Interviewer: What surface does this antibody Fv cover?

Designer: A helix with acidic residues and a tryptophan, the loop and strand after it, and part of another helix, all on S-adenosylmethionine decarboxylase proenzyme from Actinomyces. The structures and binding changes here are computed, not measured.

Interviewer: The target sequence is: MSAVSLCSVSYKISGAEPHALNDLPTVESILLDAAWEAGLTAVSTAHHRFEPQGLSAVIILSESHIAAHTWPESGDGYVTLTSCRTLTPAQIEAVGEMVRRRLRARHVISSGTTL

The starting heavy (VH) and light (VL) chains are: VH: QVQLQQSDAELVKPGASVKISCKASGYTFISLYAHWAKQKPEQGLEWIGYIDTSDGEIKYNEKFKGKATLTADKSSSTAYMQLNSLTSEDSAVYFCKRGGPYHWGQGTTLTVSS VL: DIQMTQSPASLSVSVGETVTITCRASENVFLNLAWYQQKQGKSPQLLVYAIDYLADGVPSRFSGSGSGTQYSLKINSLQSEDFGSYYCQHFIDRVLTFGGGTRLEIK

Computed backbone of the complex, before any changes:
């Protein structure tokens, strides 16, 4: 019997623009773009706004998810992407670069695991 | 700043084949999927199929099986669509589309005439 | 295969009016629905994605809505540059289906 395959990637964001990290439409559009560029189907969203600032946002995918958590006060955040498809190193890097550009971050570092 | 550059317009004779290209530039993320669509003059858009540029997986709209052949060259970030056994019904603008809703090529006009 | 039924096929309206274009899908397409504007001789231009997110640079007079199997694009206070063709499109299981289109003409 075959098991469900898993590709899990984490992105650590530093030096990002605080207003972008606290703007829900911006954060959600980044997550949607990443999912669609990977050929994944977006089902629904969920989020939480923290006081006085900061976001947790999730896009539920048909078989997985992509989520973001942000700390505008320090310009930090992270994104986690899971997929039932293996992403190549080039695809992992390209998503990180898109996140970096959209958030105007100084650095985005990635690490992935395939099971 | 992503650009999808398609090859130039083509004028060809019935029965010939043509190969249309779509190259990504200014874009470091290679979308897994290159999609193609057809639009005849004054008509709507029809999806032709996709190719997964990472492993070559292909899916065609049934209408275009046998008409279109999709390929990709990962090293050049270029997707290709070959159209075979051309007739006047194949005269249209053909668009490539890569990744999500955002990125469309400029279109390639194909004219099939005797 | 998920079918998209777009209506109306054409619409004649005056500048300043409000227009609503609808798409009905044969199944729920969730967030995987977009709206495009196409000017004659040009490629489609994204207006709305994920049902109701405006693409960058799109005027706020455009808005999307919908859920389940019914989706709408609304144009408030129509401007002369808004005439052209409009398409809805879904992306489910890597299949794209376009609505039949709506030609928006000046009356």
């Amino acid at each position: 019997m075959s098991a469900v395959s898993l590709c899990s990637v984490s992105y650590k964001i530093s030096g990002a623009e605080p207003h972008a990290l606290n703007d829900l439409p911006t954060v959600e559009s980044i997550l949607l773009d990443a999912a669609w560029e990977a050929g994944l189907t977006a089902v629904s969203t969920a989020h939480h706004r923290f006081e006085p600032q900061g976001l947790s946002a999730v896009i539920i995918l048909s078989e997985s998810h992509i989520a973001a958590h942000t700390w505008p006060e320090s310009g930090d955040g992270y994104v986690t992407l899971t997929s039932c498809r293996t992403l190549t190193p080039a695809q992992i890097e390209a998503v990180g670069e898109m996140v970096r550009r959209r958030l105007r971050a100084r650095h985005v570092i990635s690490s992935g695991t395939t099971l | 700043q992503v650009q999808l550059q398609q090859s130039d317009a083509e004028l060809v004779k019935p029965g010939a084949s043509v190969k249309i290209s779509c190259k990504a530039s200014g874009y470091t993320f290679i979308s897994l999927y290159a999609h193609w669509a057809k639009q005849k003059p004054e008509q709507g858009l029809e999806w032709i199929g996709y190719i997964d540029t990472s492993d070559g997986e292909i899916k065609y709209n049934e209408k275009f099986k046998g008409k279109a052949t999709l390929t990709a060259d990962k090293s050049s970030s270029t997707a290709y669509m070959q159209l075979n056994s051309l007739t006047s019904e194949d005269s249209a603008v053909y668009f490539c589309k890569r990744g999500g809703p955002y990125h469309w090529g400029q279109g390639t006009t194909l004219t099939v005439s005797s | 295969d998920i079918q998209m039924t777009q209506s109306p096929a054409s619409l004649s309206v005056s500048v300043g009016e409000t227009v609503t274009i609808t798409c009905r899908a044969s199944e729920n397409v969730f967030l995987n629905l977009a709206w495009y504007q196409q000017k004659q001789g040009k490629s489609p231009q994204l207006l709305v994605y994920a049902i109701d997110y405006l693409a960058d640079g799109v005027p706020s007079r455009f808005s999307g809505s919908g859920s389940g199997t019914q989706y709408s694009l609304k144009i408030n206070s129509l401007q002369s540059e808004d005439f052209g063709s409009y398409y809805c499109q879904h992306f489910i299981d890597r299949v794209l289906t376009f609505g039949g289109g709506t030609r928006l003409e000046i009356k």

Numbering is sequential along each chain. Antibody residues are marked heavy or light, and unmarked ones are the target's. Each round is compared with the parent, the best design so far. What does heavy S31L do?

Designer: In CDR-H1, the serine only grazes E37. Predicted affinity increases, and heavy L31 joins the parent. The leucine makes no stable contact, but light R94 gains a hydrogen bond to the G39 backbone, so the benefit may be indirect.

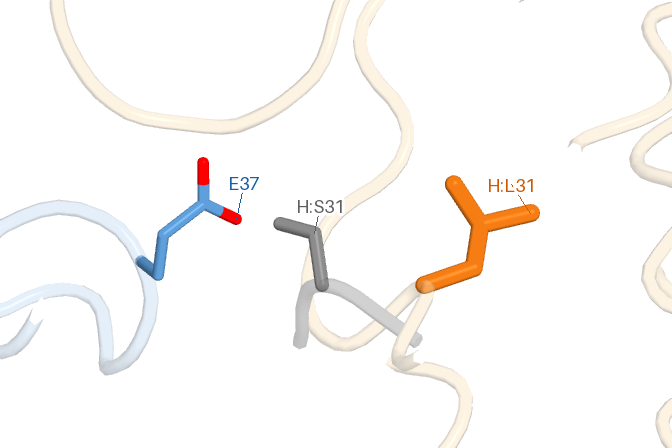
Heavy S31L beside E37, with the old side chain gray, the new one orange and target residues blue. The close-ups each come from a single predicted structure, whose polar contacts are dashed; the description keeps to bonds found in a majority of the models.

Interviewer: What about heavy L32Y, light F30Y and light Y53F together?

Designer: Heavy L32 rests against Q91, light F30 against V43, and light Y53 hydrogen-bonds to E28. Predicted affinity decreases sharply. The pose shifts: heavy Y32 bonds to E37, light Y30 stays on V43, and light F53 lies against E28, S29 and L32 without the hydrogen bond. Heavy Y33 and heavy D52 lose their bonds to R85. This round cannot single out a cause.

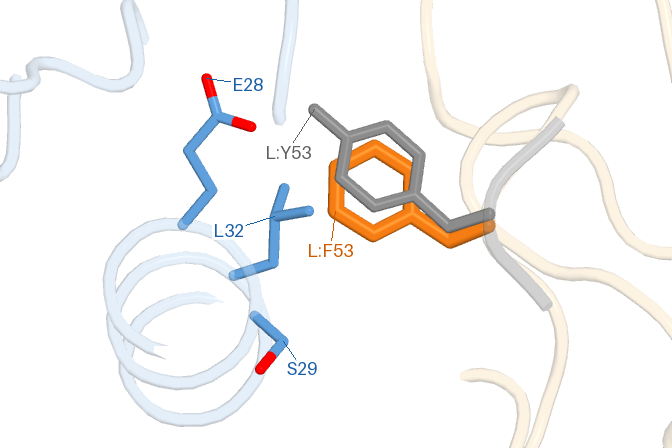
Light Y53F with E28, S29 and L32.

Interviewer: And heavy L32Y alone?

Designer: Replacing that leucine against Q91 brings a large decrease in predicted affinity. No reliable pose emerges. The ring is probably too bulky here, which could account for the previous round too.

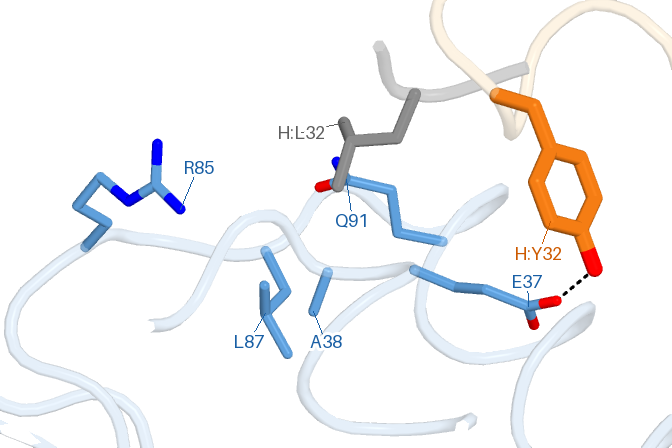
Heavy L32Y amid E37, A38, R85, L87 and Q91.

Interviewer: How do heavy I30T, heavy G100N and light R94W fare?

Designer: The isoleucine touches Q91, the glycine skims W36, and the arginine bonds to the G39 backbone. Predicted affinity decreases. Heavy T30 has no lasting contact, heavy N100 hydrogen-bonds to D33 and E37, and light W94 keeps the G39 bond while reaching R85. Light D93 loses its backbone bond to T41. The new bonds may not repay those losses.

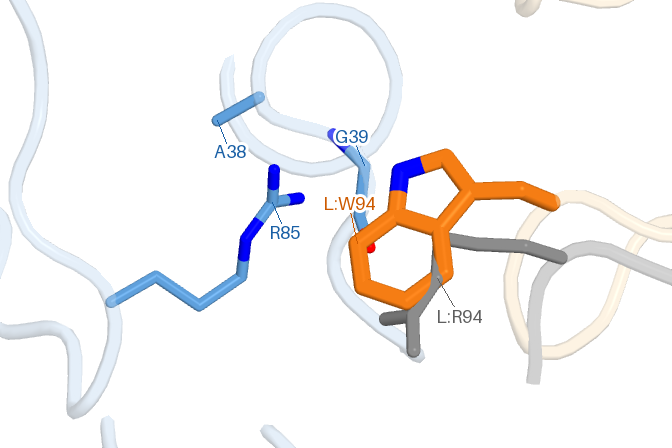
Light R94W near A38, G39 and R85.

Interviewer: What happens with heavy D52T?

Designer: This CDR-H2 aspartate forms a salt bridge with R85. Predicted affinity is about unchanged, so the parent stays. Threonine holds no regular contact, suggesting the bridge is dispensable.

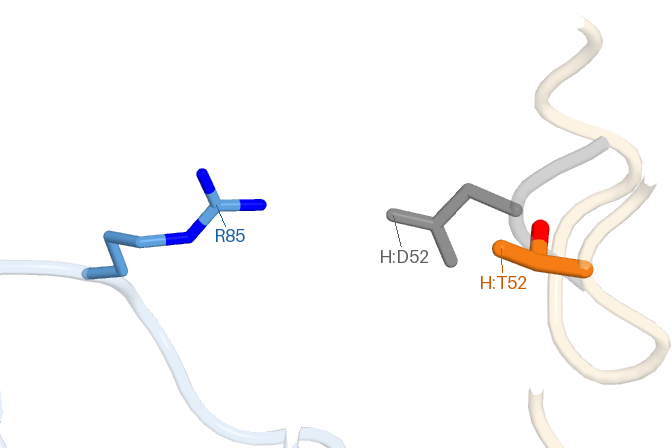
Heavy D52T beside R85.

Interviewer: And light F91Y?

Designer: The phenylalanine, in CDR-L3, sits against W36. Predicted affinity decreases greatly. Tyrosine still meets W36, but light N32 loses its packing with A42 and heavy D52 its bridge. The added hydroxyl may fit poorly in a snug, nonpolar spot.

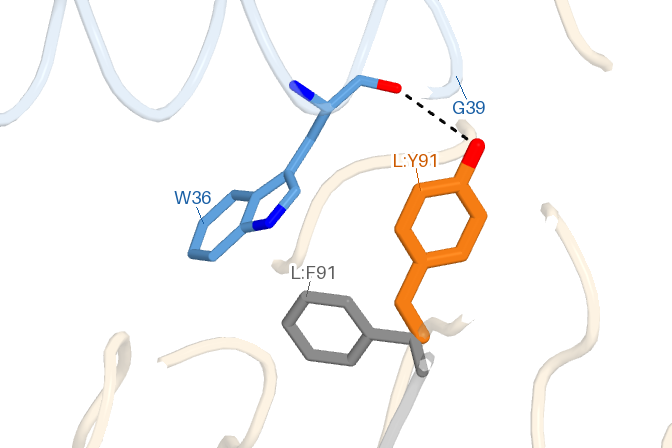
Light F91Y with W36 and G39.

Interviewer: What about reversing a charge with light D93K?

Designer: The aspartate bonds to T41 through its own backbone. Predicted affinity holds level, and the parent is retained. Lysine makes the same backbone bond, which probably explains the tolerance.

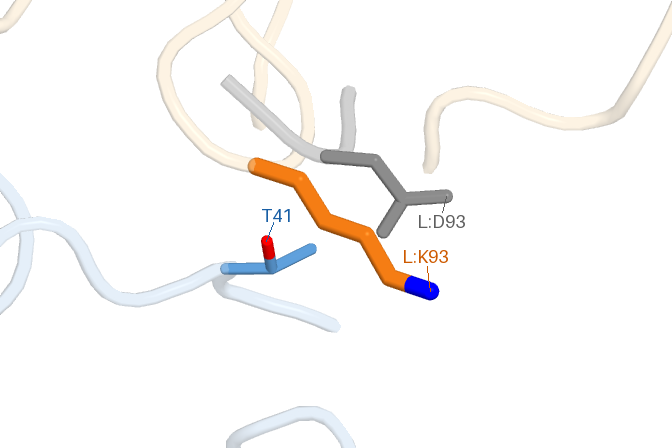
Light D93K beside T41.

Interviewer: Take heavy L32Y, heavy G100Q and light R94G together.

Designer: The original residues touch Q91, W36 (faintly) and G39, respectively. There is a steep decrease in predicted affinity, and the pose is uncertain. Heavy L32Y does that alone, so the other substitutions cannot be judged.

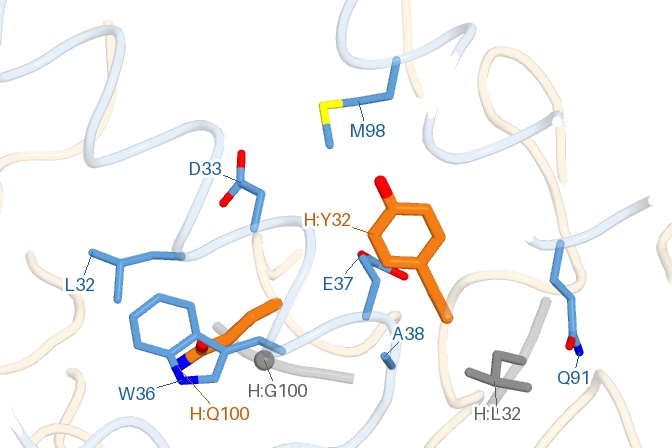
Heavy L32Y and heavy G100Q laid onto the parent's pose, near L32, D33, W36, E37, A38, Q91 and M98.

Interviewer: What of light F30H, light A50W and light R94W?

Designer: The phenylalanine covers V43, the alanine brushes L32 and W36, and the arginine bonds to G39. Predicted affinity decreases heavily. Light H30 stays on V43, light W50 contacts L32, W36 and A42 and bonds to D33, and light W94 touches G39 and R85 without the hydrogen bond. Light N32 loses its W36 bond and A42 packing. Crowding by light W50 is plausible, though not isolated.

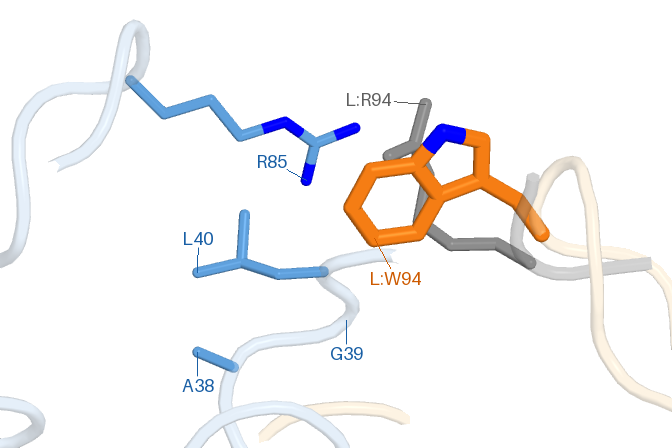
Light R94W among A38, G39, L40 and R85.

Interviewer: And light F30N by itself?

Designer: That CDR-L1 ring lies on V43. With asparagine, predicted affinity decreases markedly. V43 is still contacted, but light L31 loses its backbone bond to A42, and light N32 its W36 bond and T41 packing. The ring may hold the loop in register.

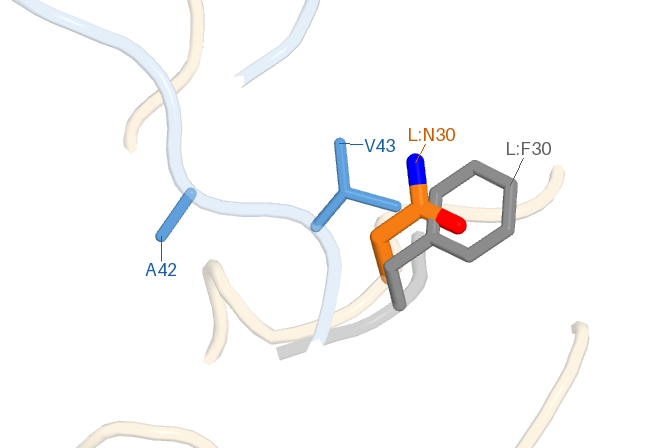
Light F30N with A42 and V43.

Interviewer: What does heavy S54T do?

Designer: The serine hydrogen-bonds to R85. Predicted affinity hardly moves, leaving the parent as it is. Threonine only skims T88 and Q91, while light D93 gains a bond to T41. The serine's bond seems inessential.

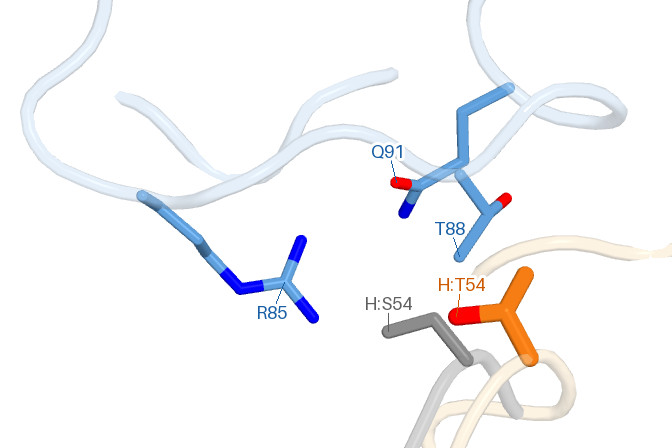
Heavy S54T near R85, T88 and Q91.

Interviewer: How about light Y53R?

Designer: In CDR-L2, the tyrosine leans on E28 and hydrogen-bonds to it. Predicted affinity increases, so light R53 is carried forward. It forms a salt bridge with E28, and a positive charge likely suits this acidic helix better than a neutral hydroxyl.

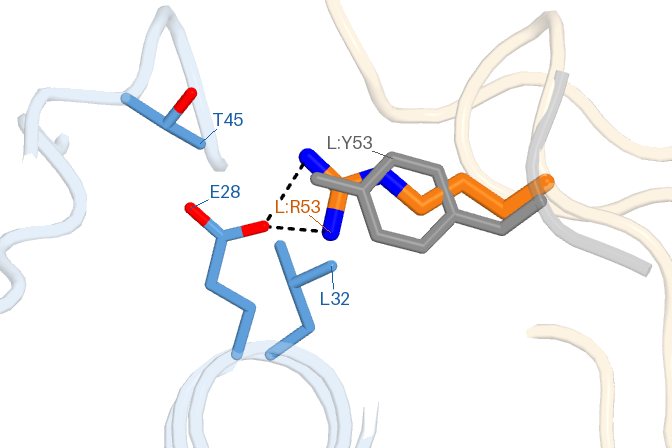
Light Y53R with E28, L32 and T45.

Interviewer: And light L31Y?

Designer: The leucine lies along A42, V43 and S44, bonding backbone to backbone with A42. Predicted affinity decreases a great deal. Tyrosine keeps all of that, and only the contact between light Y49 and L32 goes. The contacts do not explain so large a change.

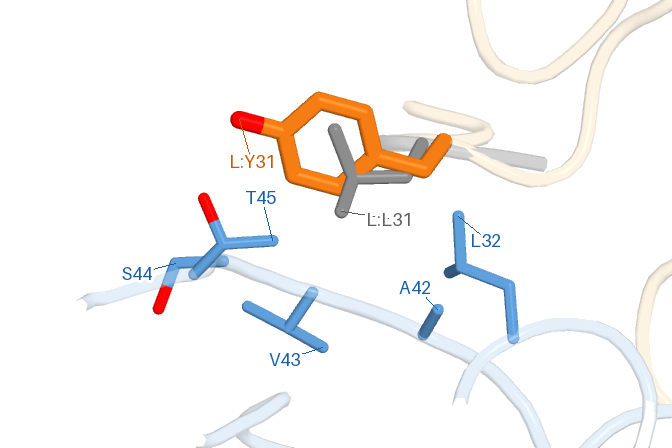
Light L31Y amid L32, A42, V43, S44 and T45.

Interviewer: What about light F30Y alone?

Designer: Again, the phenylalanine covers V43. Predicted affinity is essentially the same, and the parent stands. Tyrosine covers V43 too. Given the asparagine result, a large aromatic side chain seems to be what matters.

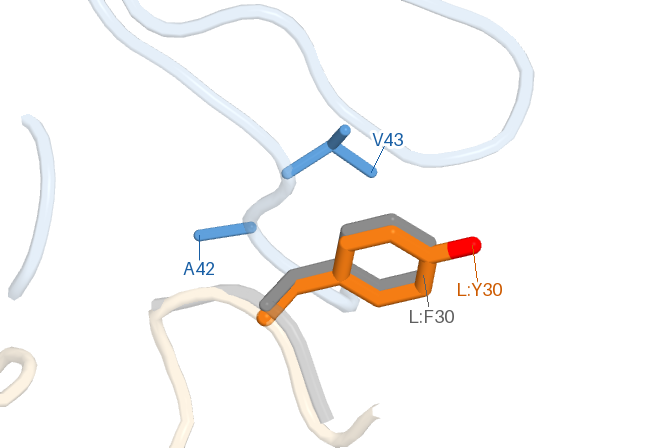
Light F30Y beside A42 and V43.

Interviewer: What happens with light F91R?

Designer: The ring against W36 is replaced, and predicted affinity decreases. Arginine still touches W36, and heavy R98 and heavy G100 gain contacts with E37. As with tyrosine, a more polar side chain appears to suit this spot less well.

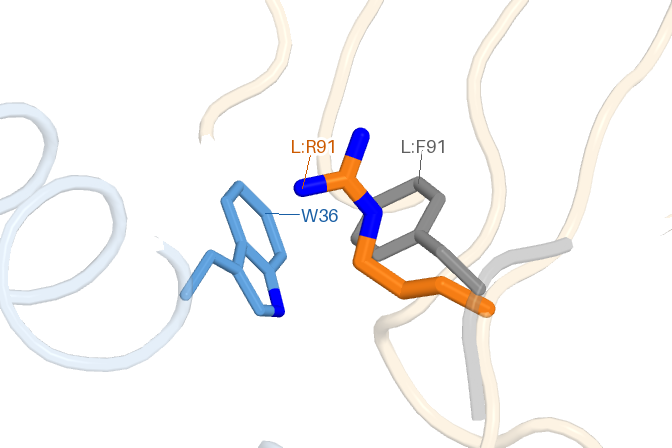
Light F91R beside W36.

Interviewer: And heavy D52N, heavy S54P and heavy Y102R together?

Designer: In this parent, the aspartate grazes Q91, the serine bonds to T88, and the tyrosine rests on D33 and W36. Predicted affinity increases, and all three are kept. Heavy N52 still grazes Q91, heavy P54 meets A90, and heavy R102 forms a salt bridge with D33, despite the target's own R102 nearby. Heavy I30 also reaches A90, heavy R98 reaches E37, and light R53 reaches L32. The bridge and added packing may both help, but no substitution is isolated.

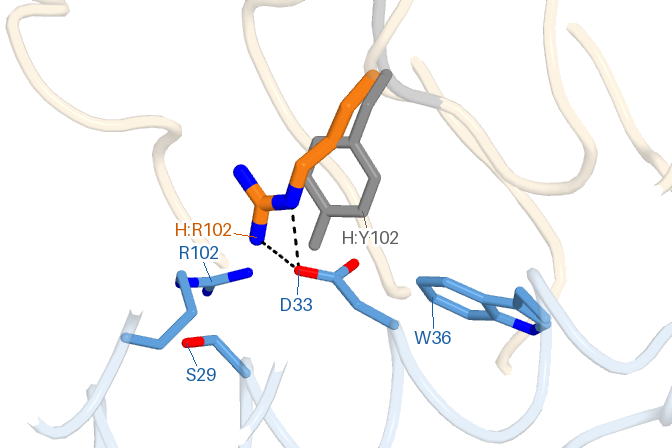
Heavy Y102R with S29, D33, W36 and the target's R102.

Interviewer: Which design is best overall?

Designer: That one, with heavy S31L, D52N, S54P and Y102R, plus light Y53R. Its predicted affinity is far above the start's, and its modelled interface is confident.

Its sequences are: VH: QVQLQQSDAELVKPGASVKISCKASGYTFILLYAHWAKQKPEQGLEWIGYINTPDGEIKYNEKFKGKATLTADKSSSTAYMQLNSLTSEDSAVYFCKRGGPRHWGQGTTLTVSS VL: DIQMTQSPASLSVSVGETVTITCRASENVFLNLAWYQQKQGKSPQLLVYAIDRLADGVPSRFSGSGSGTQYSLKINSLQSEDFGSYYCQHFIDRVLTFGGGTRLEIK

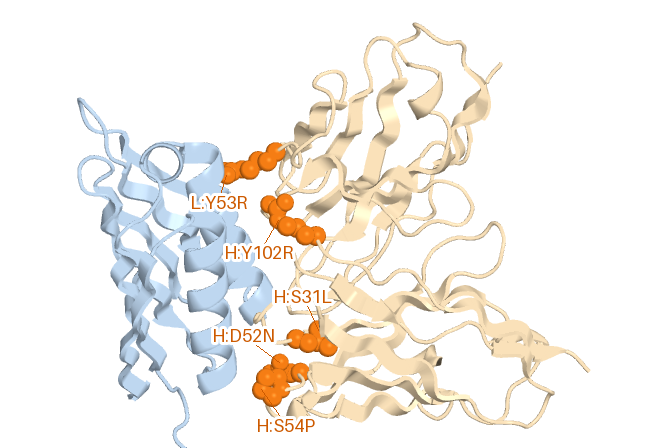
The whole final complex, target pale blue and antibody pale orange, with side chains that differ from the start as orange spheres.

Interviewer: So what does this target want from a binder?

Designer: The predictions favor positive charge facing the acidic helix. Light R53 pairs with E28, the best-supported case, while heavy R102 pairs with D33 and heavy R98 with E37. W36 lies against light F91, light Y49 and heavy P101, and hydrogen-bonds to light N32. The following loop and strand favor phenylalanine or tyrosine at light 30, leucine at light 31, and backbone bonds to G39, T41 and A42. Heavy 32 favors leucine between the helices. Heavy Y33 and heavy E57 hold R85, while heavy 52, heavy 54 and light 93 tolerate change.

The predictions argue against tyrosine at heavy 32 or light 31, tyrosine or arginine at light 91, and asparagine at light 30. They also caution against new contacts that come at the cost of the hydrogen bonds around W36, T41 and A42.